Student: The target is a ferredoxin from Arthrobacter sp. HMWF013, with this sequence: MGAELRHQRAAGGLVSAHIVAKRETCIGAGQCVFADPDAFDQDDDGWVVVLQADPASPDAIARAKEAVNVCPSRSISVLTRPEPGAGTGEAG

The starting design is a 68-residue minibinder: PKERIREILRIIIEIGEREGEPELYREFAKIVEDEFSERMVELALKFAKKNPERFKRIAKKFIKRARQ

Modelled complex:
Amino acid sequence: MGAELRHQRAAGGLVSAHIVAKRETCIGAGQCVFADPDAFDQDDDGWVVVLQADPASPDAIARAKEAVNVCPSRSISVLTRPEPGAGTGEAG
Amino acid sequence: PKERIREILRIIIEIGEREGEPELYREFAKIVEDEFSERMVELALKFAKKNPERFKRIAKKFIKRARQ
Repeated sequence: MGAELRHQRAAGGLVSAHIVAKRETCIGAGQCVFADPDAFDQDDDGWVVVLQADPASPDAIARAKEAVNVCPSRSISVLTRPEPGAGTGEAG
Repeated sequence: PKERIREILRIIIEIGEREGEPELYREFAKIVEDEFSERMVELALKFAKKNPERFKRIAKKFIKRARQ
């Protein structure tokens, strides 16, 4: 119900997703890399690095959201926006 | 309770022996036994099987920060 309905509600488009990682709050737990190694890595100091900030498929978005869920410092967020031309919902 | 986590961690340790890094993987397992949920140790095992070179690098950084 959710994903298919959400796509149709966005009328003529999909939601886009963007990964945000806050290095300044990162405690280097590494759990985001274990959850989504295609999108996340760590630098030499153990701080989060985003390899792919714009997941394009539903599966990639789901993996990124799992990384958000497991991050103990909440340094990872996934922002979703309607695609251009999605239509309704701009009333605000 | 922790029996499934320990089973999964034993498999991770076996991977470390094949990868020539037995102490690295044992230290990782020691730290995460009480810190990771069952889901997280499952994800760690999946990662270690799929990309052991990258797992080694990430495990080293994880242990370094956990010691601080």

What is the site like?

Tutor: The target presents a hydrophobic patch of V33, F34, A35 and P37, with Q31 and an I27–A29 loop nearby. Its acidic residues include D36, D38, D41, D43 to D45, and E66. Every structure and outcome here is computed, with no experimental confirmation.

Student: Binder R54 hydrogen-bonds to the backbone of target P37 and F40, rests on P37 and forms a salt bridge with D41. Would R54I disrupt binding?

Tutor: Yes, predicted binding suffers, and no reliable pose emerges. Isoleucine's side chain has neither charge nor hydrogen-bond donors, which probably explains the loss.

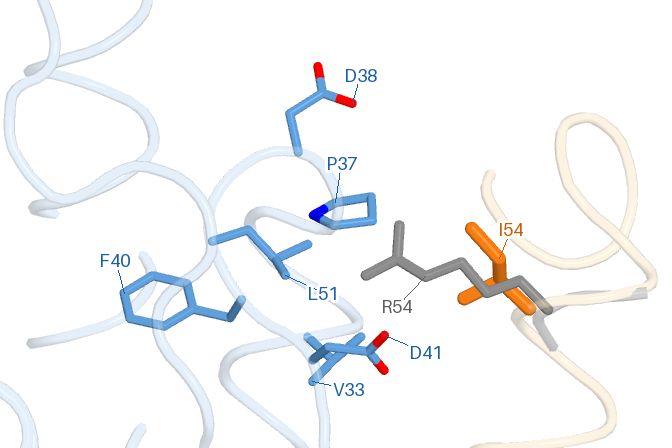
R54I overlaid on the earlier pose near target P37, F40 and D41, with the old side chain gray, the new one orange and target residues blue. Only one of the repeated predictions is pictured each time, with dashes for its possible hydrogen bonds; the text counts only contacts that most of the models share.

Student: Binder K46 has no steady partner, and F62 lies against target A29. How does K46R with F62Y rank against the running best, still the starting design?

Tutor: The variant appears stronger and becomes the running best. R46 grazes target F34 and A35, Y62 stays on A29, and binder L43 and A44 now reach F34. Neither replacement can take the credit alone.

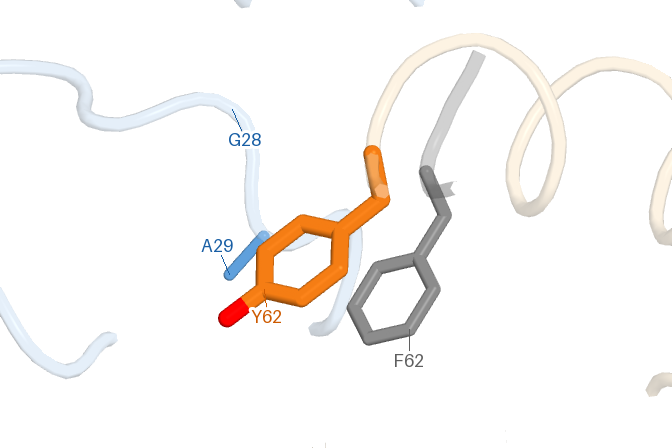
F62Y beside target G28 and A29.

Student: F36, in a binder loop, packs against target Q31 and F34. Would switching to F36N improve our hit?

Tutor: No, it is a predicted setback, with an uncertain pose. Small, polar asparagine probably cannot cover F34 as a phenyl ring does.

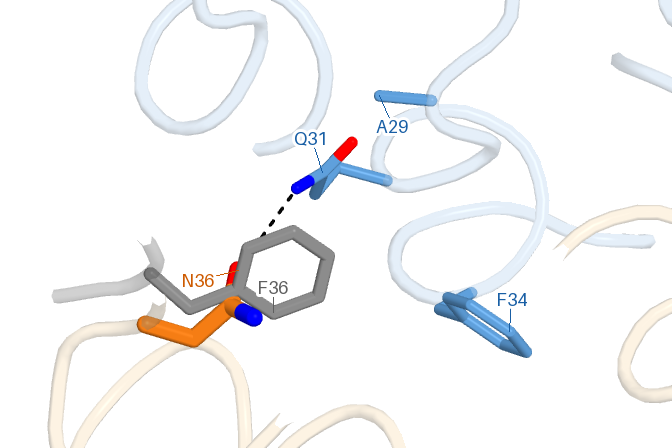
F36N near target A29, Q31 and F34.

Student: Binder I58 sits against target V33, F34 and Q42. What does I58P do to binding strength?

Tutor: Predicted strength decreases. Proline keeps only the F34 contact, and binder F28 and F36 lose their hold on target F34 and Q31, respectively. Lacking a backbone NH, proline may distort the fourth helix.

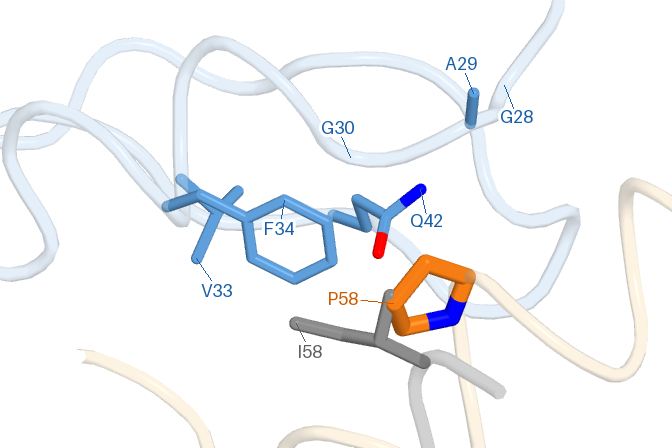
I58P with target V33, F34 and Q42.

Student: Binder R54 still holds target D41 and the P37 and F40 backbone. Does R54A make a better or a worse binder?

Tutor: A worse one in the model, which cannot place it confidently. Even a small side chain fails, suggesting that missing polar bonds matter more than crowding.

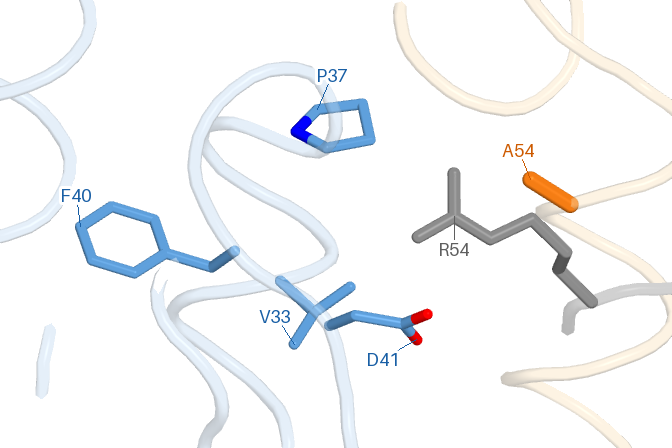
R54A near target P37, F40 and D41.

Student: Binder R39 forms a salt bridge with target E66. Would R39L disrupt binding?

Tutor: Yes, binding is expected to weaken, and the pose is unresolved. Leucine cannot pair with a carboxylate, so this spot may prefer a long, charged side chain.

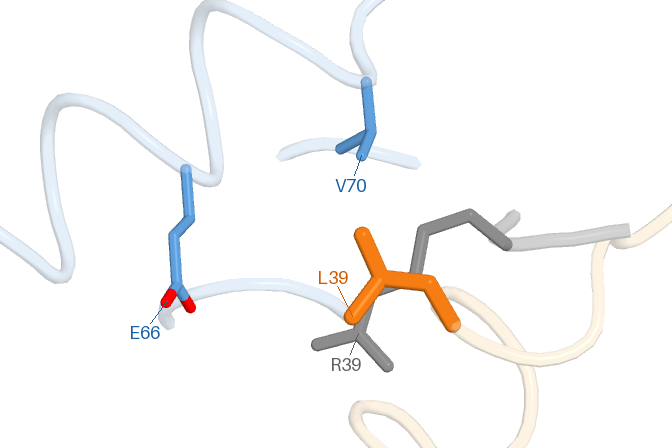
R39L near target E66 and V70.

Student: Take F36E, replacing the binder ring on target Q31 and F34. Which binds more strongly, this variant or the running best?

Tutor: The running best, by prediction. E36 hydrogen-bonds to Q31 but leaves F34. Binder M40 and Y62 gain contact with F34, yet apparently cannot make up for the missing ring.

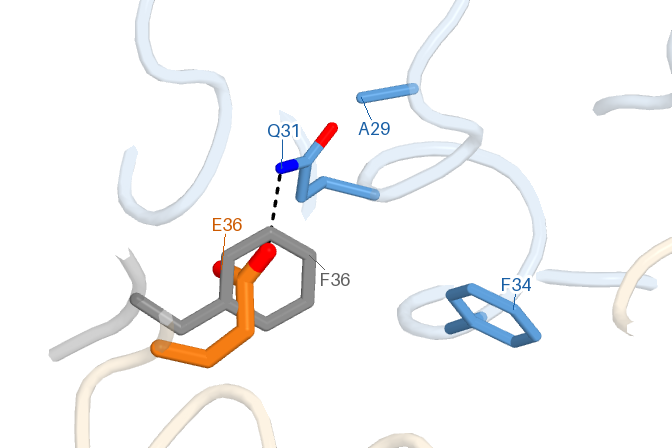
F36E with target Q31 and F34.

Student: Binder R39 pairs with target E66, and R54 with D41 and nearby backbone. Would R39Y with R54Y be an improvement?

Tutor: No, the model shows a large setback and no dependable pose. Removing both positive charges beside an acidic surface is a plausible cause, though their shares cannot be separated.

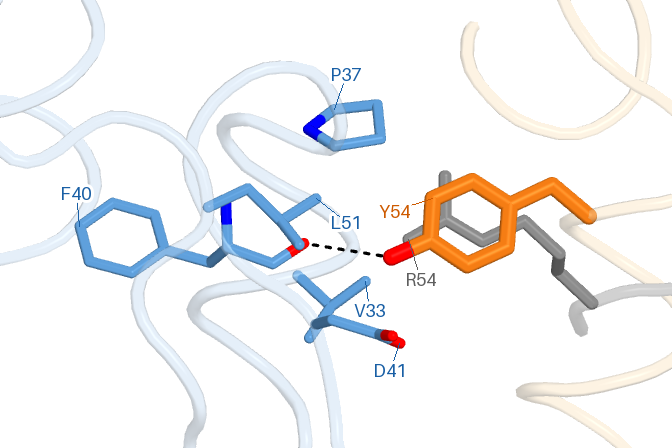
R54Y near target P37, F40 and D41.

Student: What is the impact of F36I, again at the binder's contact with target Q31 and F34?

Tutor: Computed binding strength falls, and the placement is unreliable. Hydrophobicity alone seems insufficient, since branched isoleucine lacks phenylalanine's reach and flat face.

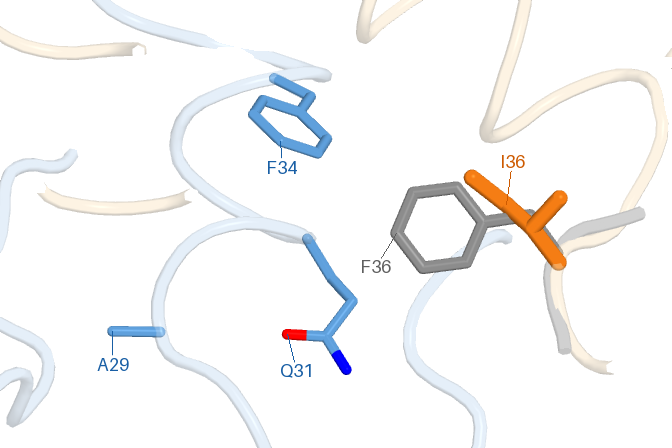
F36I near target Q31 and F34.

Student: And F36H, against the same target Q31 and F34: better or worse?

Tutor: Far worse in the prediction, with no convincing pose. Histidine's ring is smaller and more polar. Together, these variants suggest a need for a large, nonpolar ring, though contacts do not explain why histidine fares especially badly.

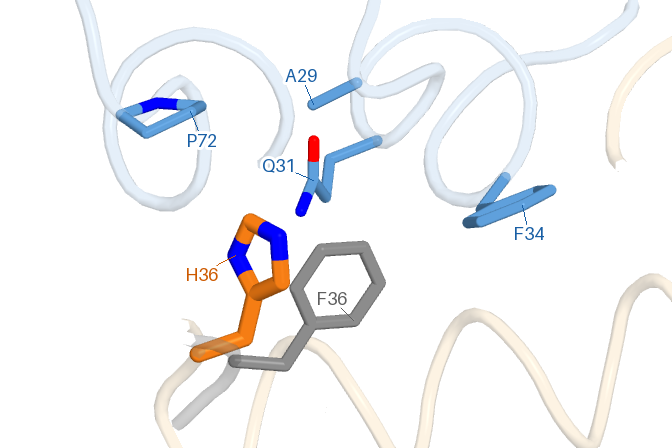
F36H overlaid on the earlier pose, near target Q31 and F34.

Student: Binder L43 nestles among target F34, A35, E66 and V70. Would L43W disrupt binding?

Tutor: Yes, predicted binding weakens, and the model settles on no clear arrangement. Tryptophan may be too bulky for the space that leucine fills.

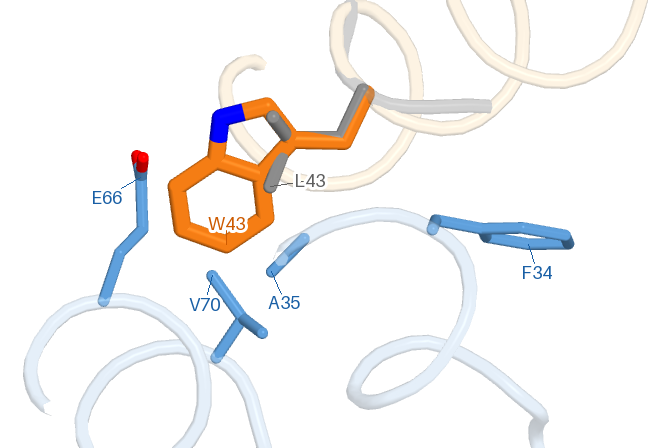
L43W overlaid on the earlier pose, among target F34, A35, E66 and V70.

Student: Binder I58 touches target V33, F34 and Q42. How does I58H rank against the running best?

Tutor: The variant appears far stronger and takes over as the running best. Histidine keeps that packing and adds hydrogen bonds to target D41 and Q42, so it probably suits this border between hydrophobic and polar surface. Binder M40 also gains contact with target F34, A35 and E66. Binder R39 loses its salt bridge, so that pairing looks dispensable here.

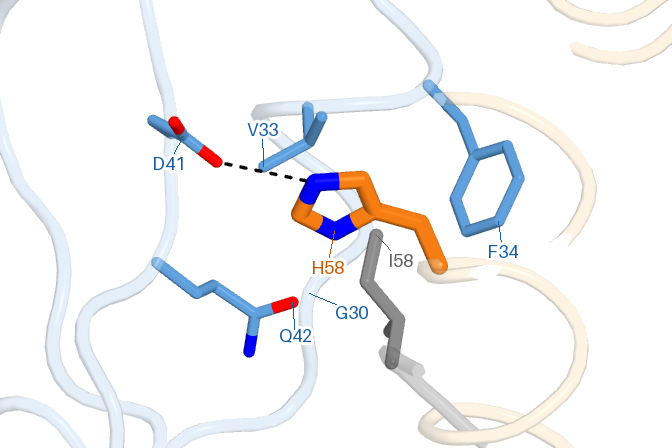
I58H with target V33, F34, D41 and Q42.

Student: Binder Y62 now lies against target A29, Q31 and F34, hydrogen-bonding to Q31. Would Y62E improve our hit?

Tutor: No, it is a modelled setback. Glutamate retains only F34, and binder R65 loses its backbone bonds to target I27 and G28. Losing the ring and bringing negative charge to an acidic target could both contribute.

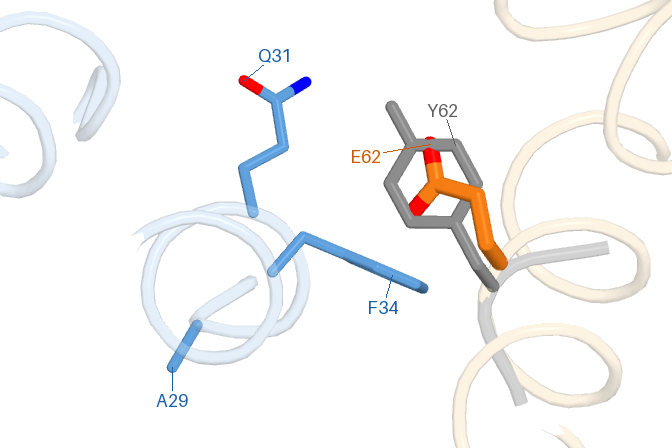
Y62E near target A29, Q31 and F34.

Student: Binder R54 grips target P37, F40 and D41, while K61 only brushes Q42 and D43. What is the effect of R54V with K61Y?

Tutor: Predicted strength drops sharply, leaving no trustworthy pose. The earlier results make the loss of R54 a likely contributor, but the effect of K61Y alone is unknown.

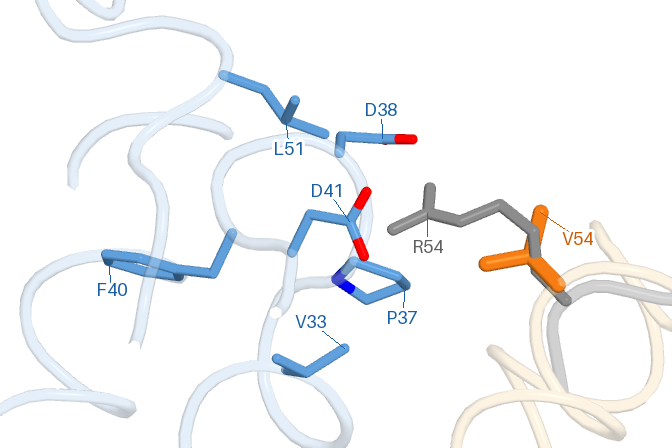
R54V near target P37, F40 and D41.

Student: Binder F55 packs against target F34, and R65 hydrogen-bonds to the backbone of I27 and G28. Is F55I with R65K better or worse?

Tutor: Much worse, according to the model. I55 still touches F34, and K65 touches I27 and G28 without the hydrogen bonds. Binder R46 also loses salt bridges to target D36 and D38. Keeping hydrophobicity and charge seems insufficient, though either replacement could be responsible.

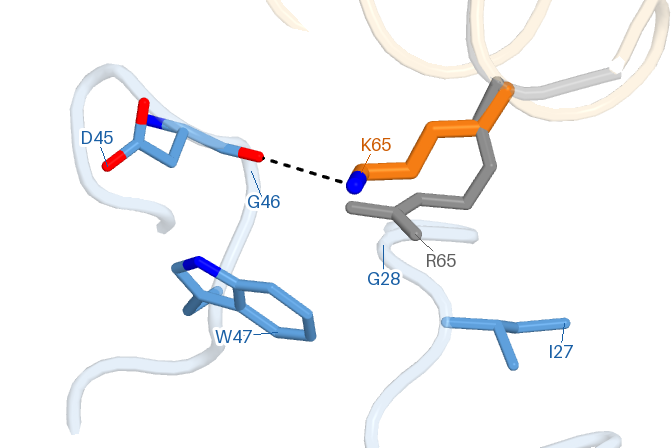
R65K near target I27 and G28, with the old binder overlaid on the new pose.

Student: Binder K61 makes only glancing contact with target Q42 and D43. Would K61R disrupt binding?

Tutor: No, it enhances predicted binding, and this variant is the new running best. Arginine skims the target from Q42 through G46. Its broad, charged tip may suit that acidic stretch, but such light contacts do not establish the cause.

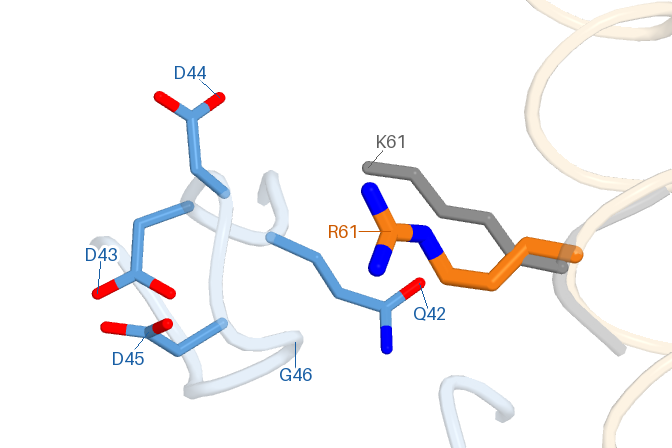
K61R beside target Q42, D43, D44, D45 and G46.

Student: Binder R54 bonds to target P37, F40 and D41, while H58 bonds to D41 and Q42 and packs on V33 and F34. How does R54A with H58Q rank?

Tutor: The running best is predicted to bind far more strongly. A54 has no steady contact, and Q58 keeps V33, F34 and Q42 but loses D41. Binder R57 and R61 pair with D41 instead, without rescuing the variant, which suggests that nearby charge cannot substitute for the original bonds. The share due to H58Q is unclear.

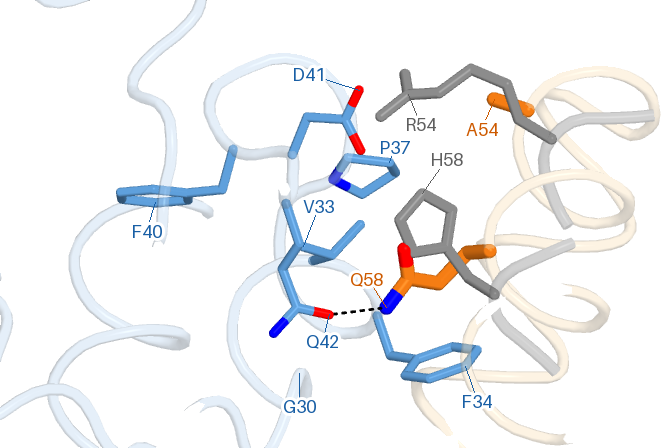
H58Q and R54A with target V33, F34, P37, F40, D41 and Q42.

Student: Binder L43 now contacts target A35, R63 and E66. Would L43W be an improvement in this setting?

Tutor: No, it is a large predicted setback. Tryptophan touches the same residues, but binder R46 loses target R63 and its salt bridges to D36 and D38. The bulky ring may displace this neighbor on the third helix.

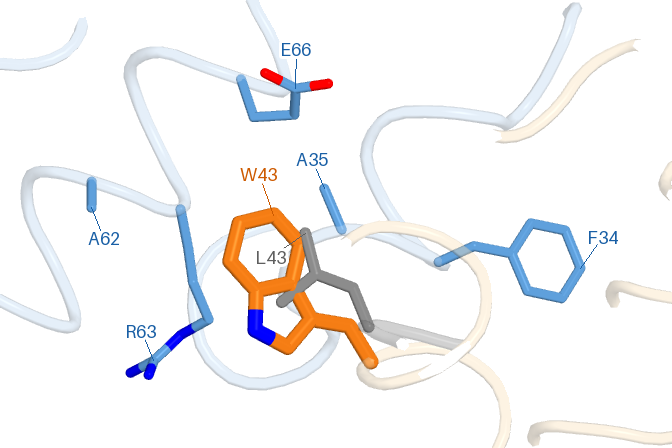
L43W among target A35, R63 and E66.

Student: Binder Y62 hydrogen-bonds to target Q31 and packs against Q31 and F34. What does Y62F do?

Tutor: Computed binding strength decreases. Phenylalanine keeps F34 but loses Q31. Only the hydroxyl is removed, so its hydrogen bond probably matters.

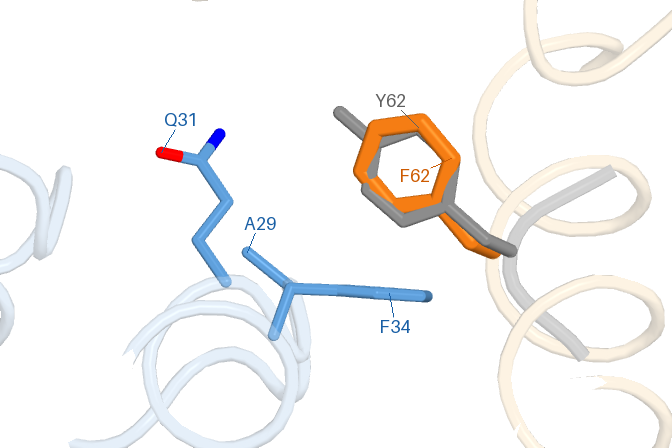
Y62F near target Q31 and F34.

Student: Which design is best overall?

Tutor: The one carrying K46R, I58H, K61R and F62Y. It is predicted to bind far better than the start, with a confidently modelled interface: PKERIREILRIIIEIGEREGEPELYREFAKIVEDEFSERMVELALRFAKKNPERFKRHAKRYIKRARQ

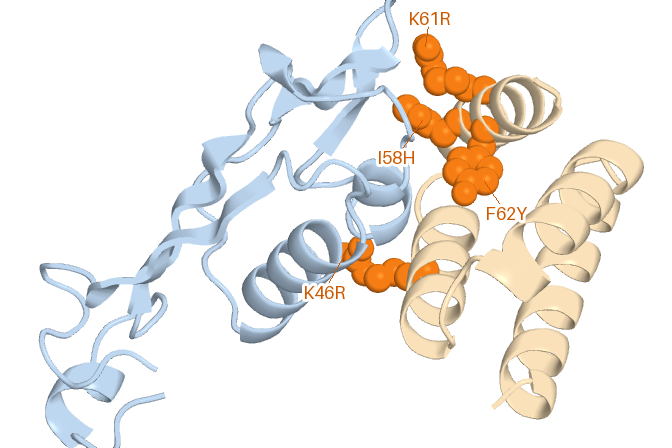
The final complex, with the target pale blue, the binder pale orange and side chains that differ from the start as orange spheres.

Student: What does this target want from a binder?

Tutor: The predictions favor hydrophobic cover around target F34, supplied by binder F28, F36, M40, F47 and F55. Of these, only position 36 is varied alone, and phenylalanine beats every alternative tried. Binder position 43 prefers leucine to tryptophan.

At the patch's edge, they favor side chains that both pack and hydrogen-bond: binder H58 against target D41 and Q42, and Y62 against Q31. Arginine is favored at binder 54, for target D41 and nearby backbone, and at 39 and 61, beside acidic residues. Binder R46 and R65 also make polar contacts, though neither is tested alone.

The predictions argue against removing R54 or the F36 ring, adding bulk at 43, putting proline at 58, or replacing Y62 with glutamate or phenylalanine.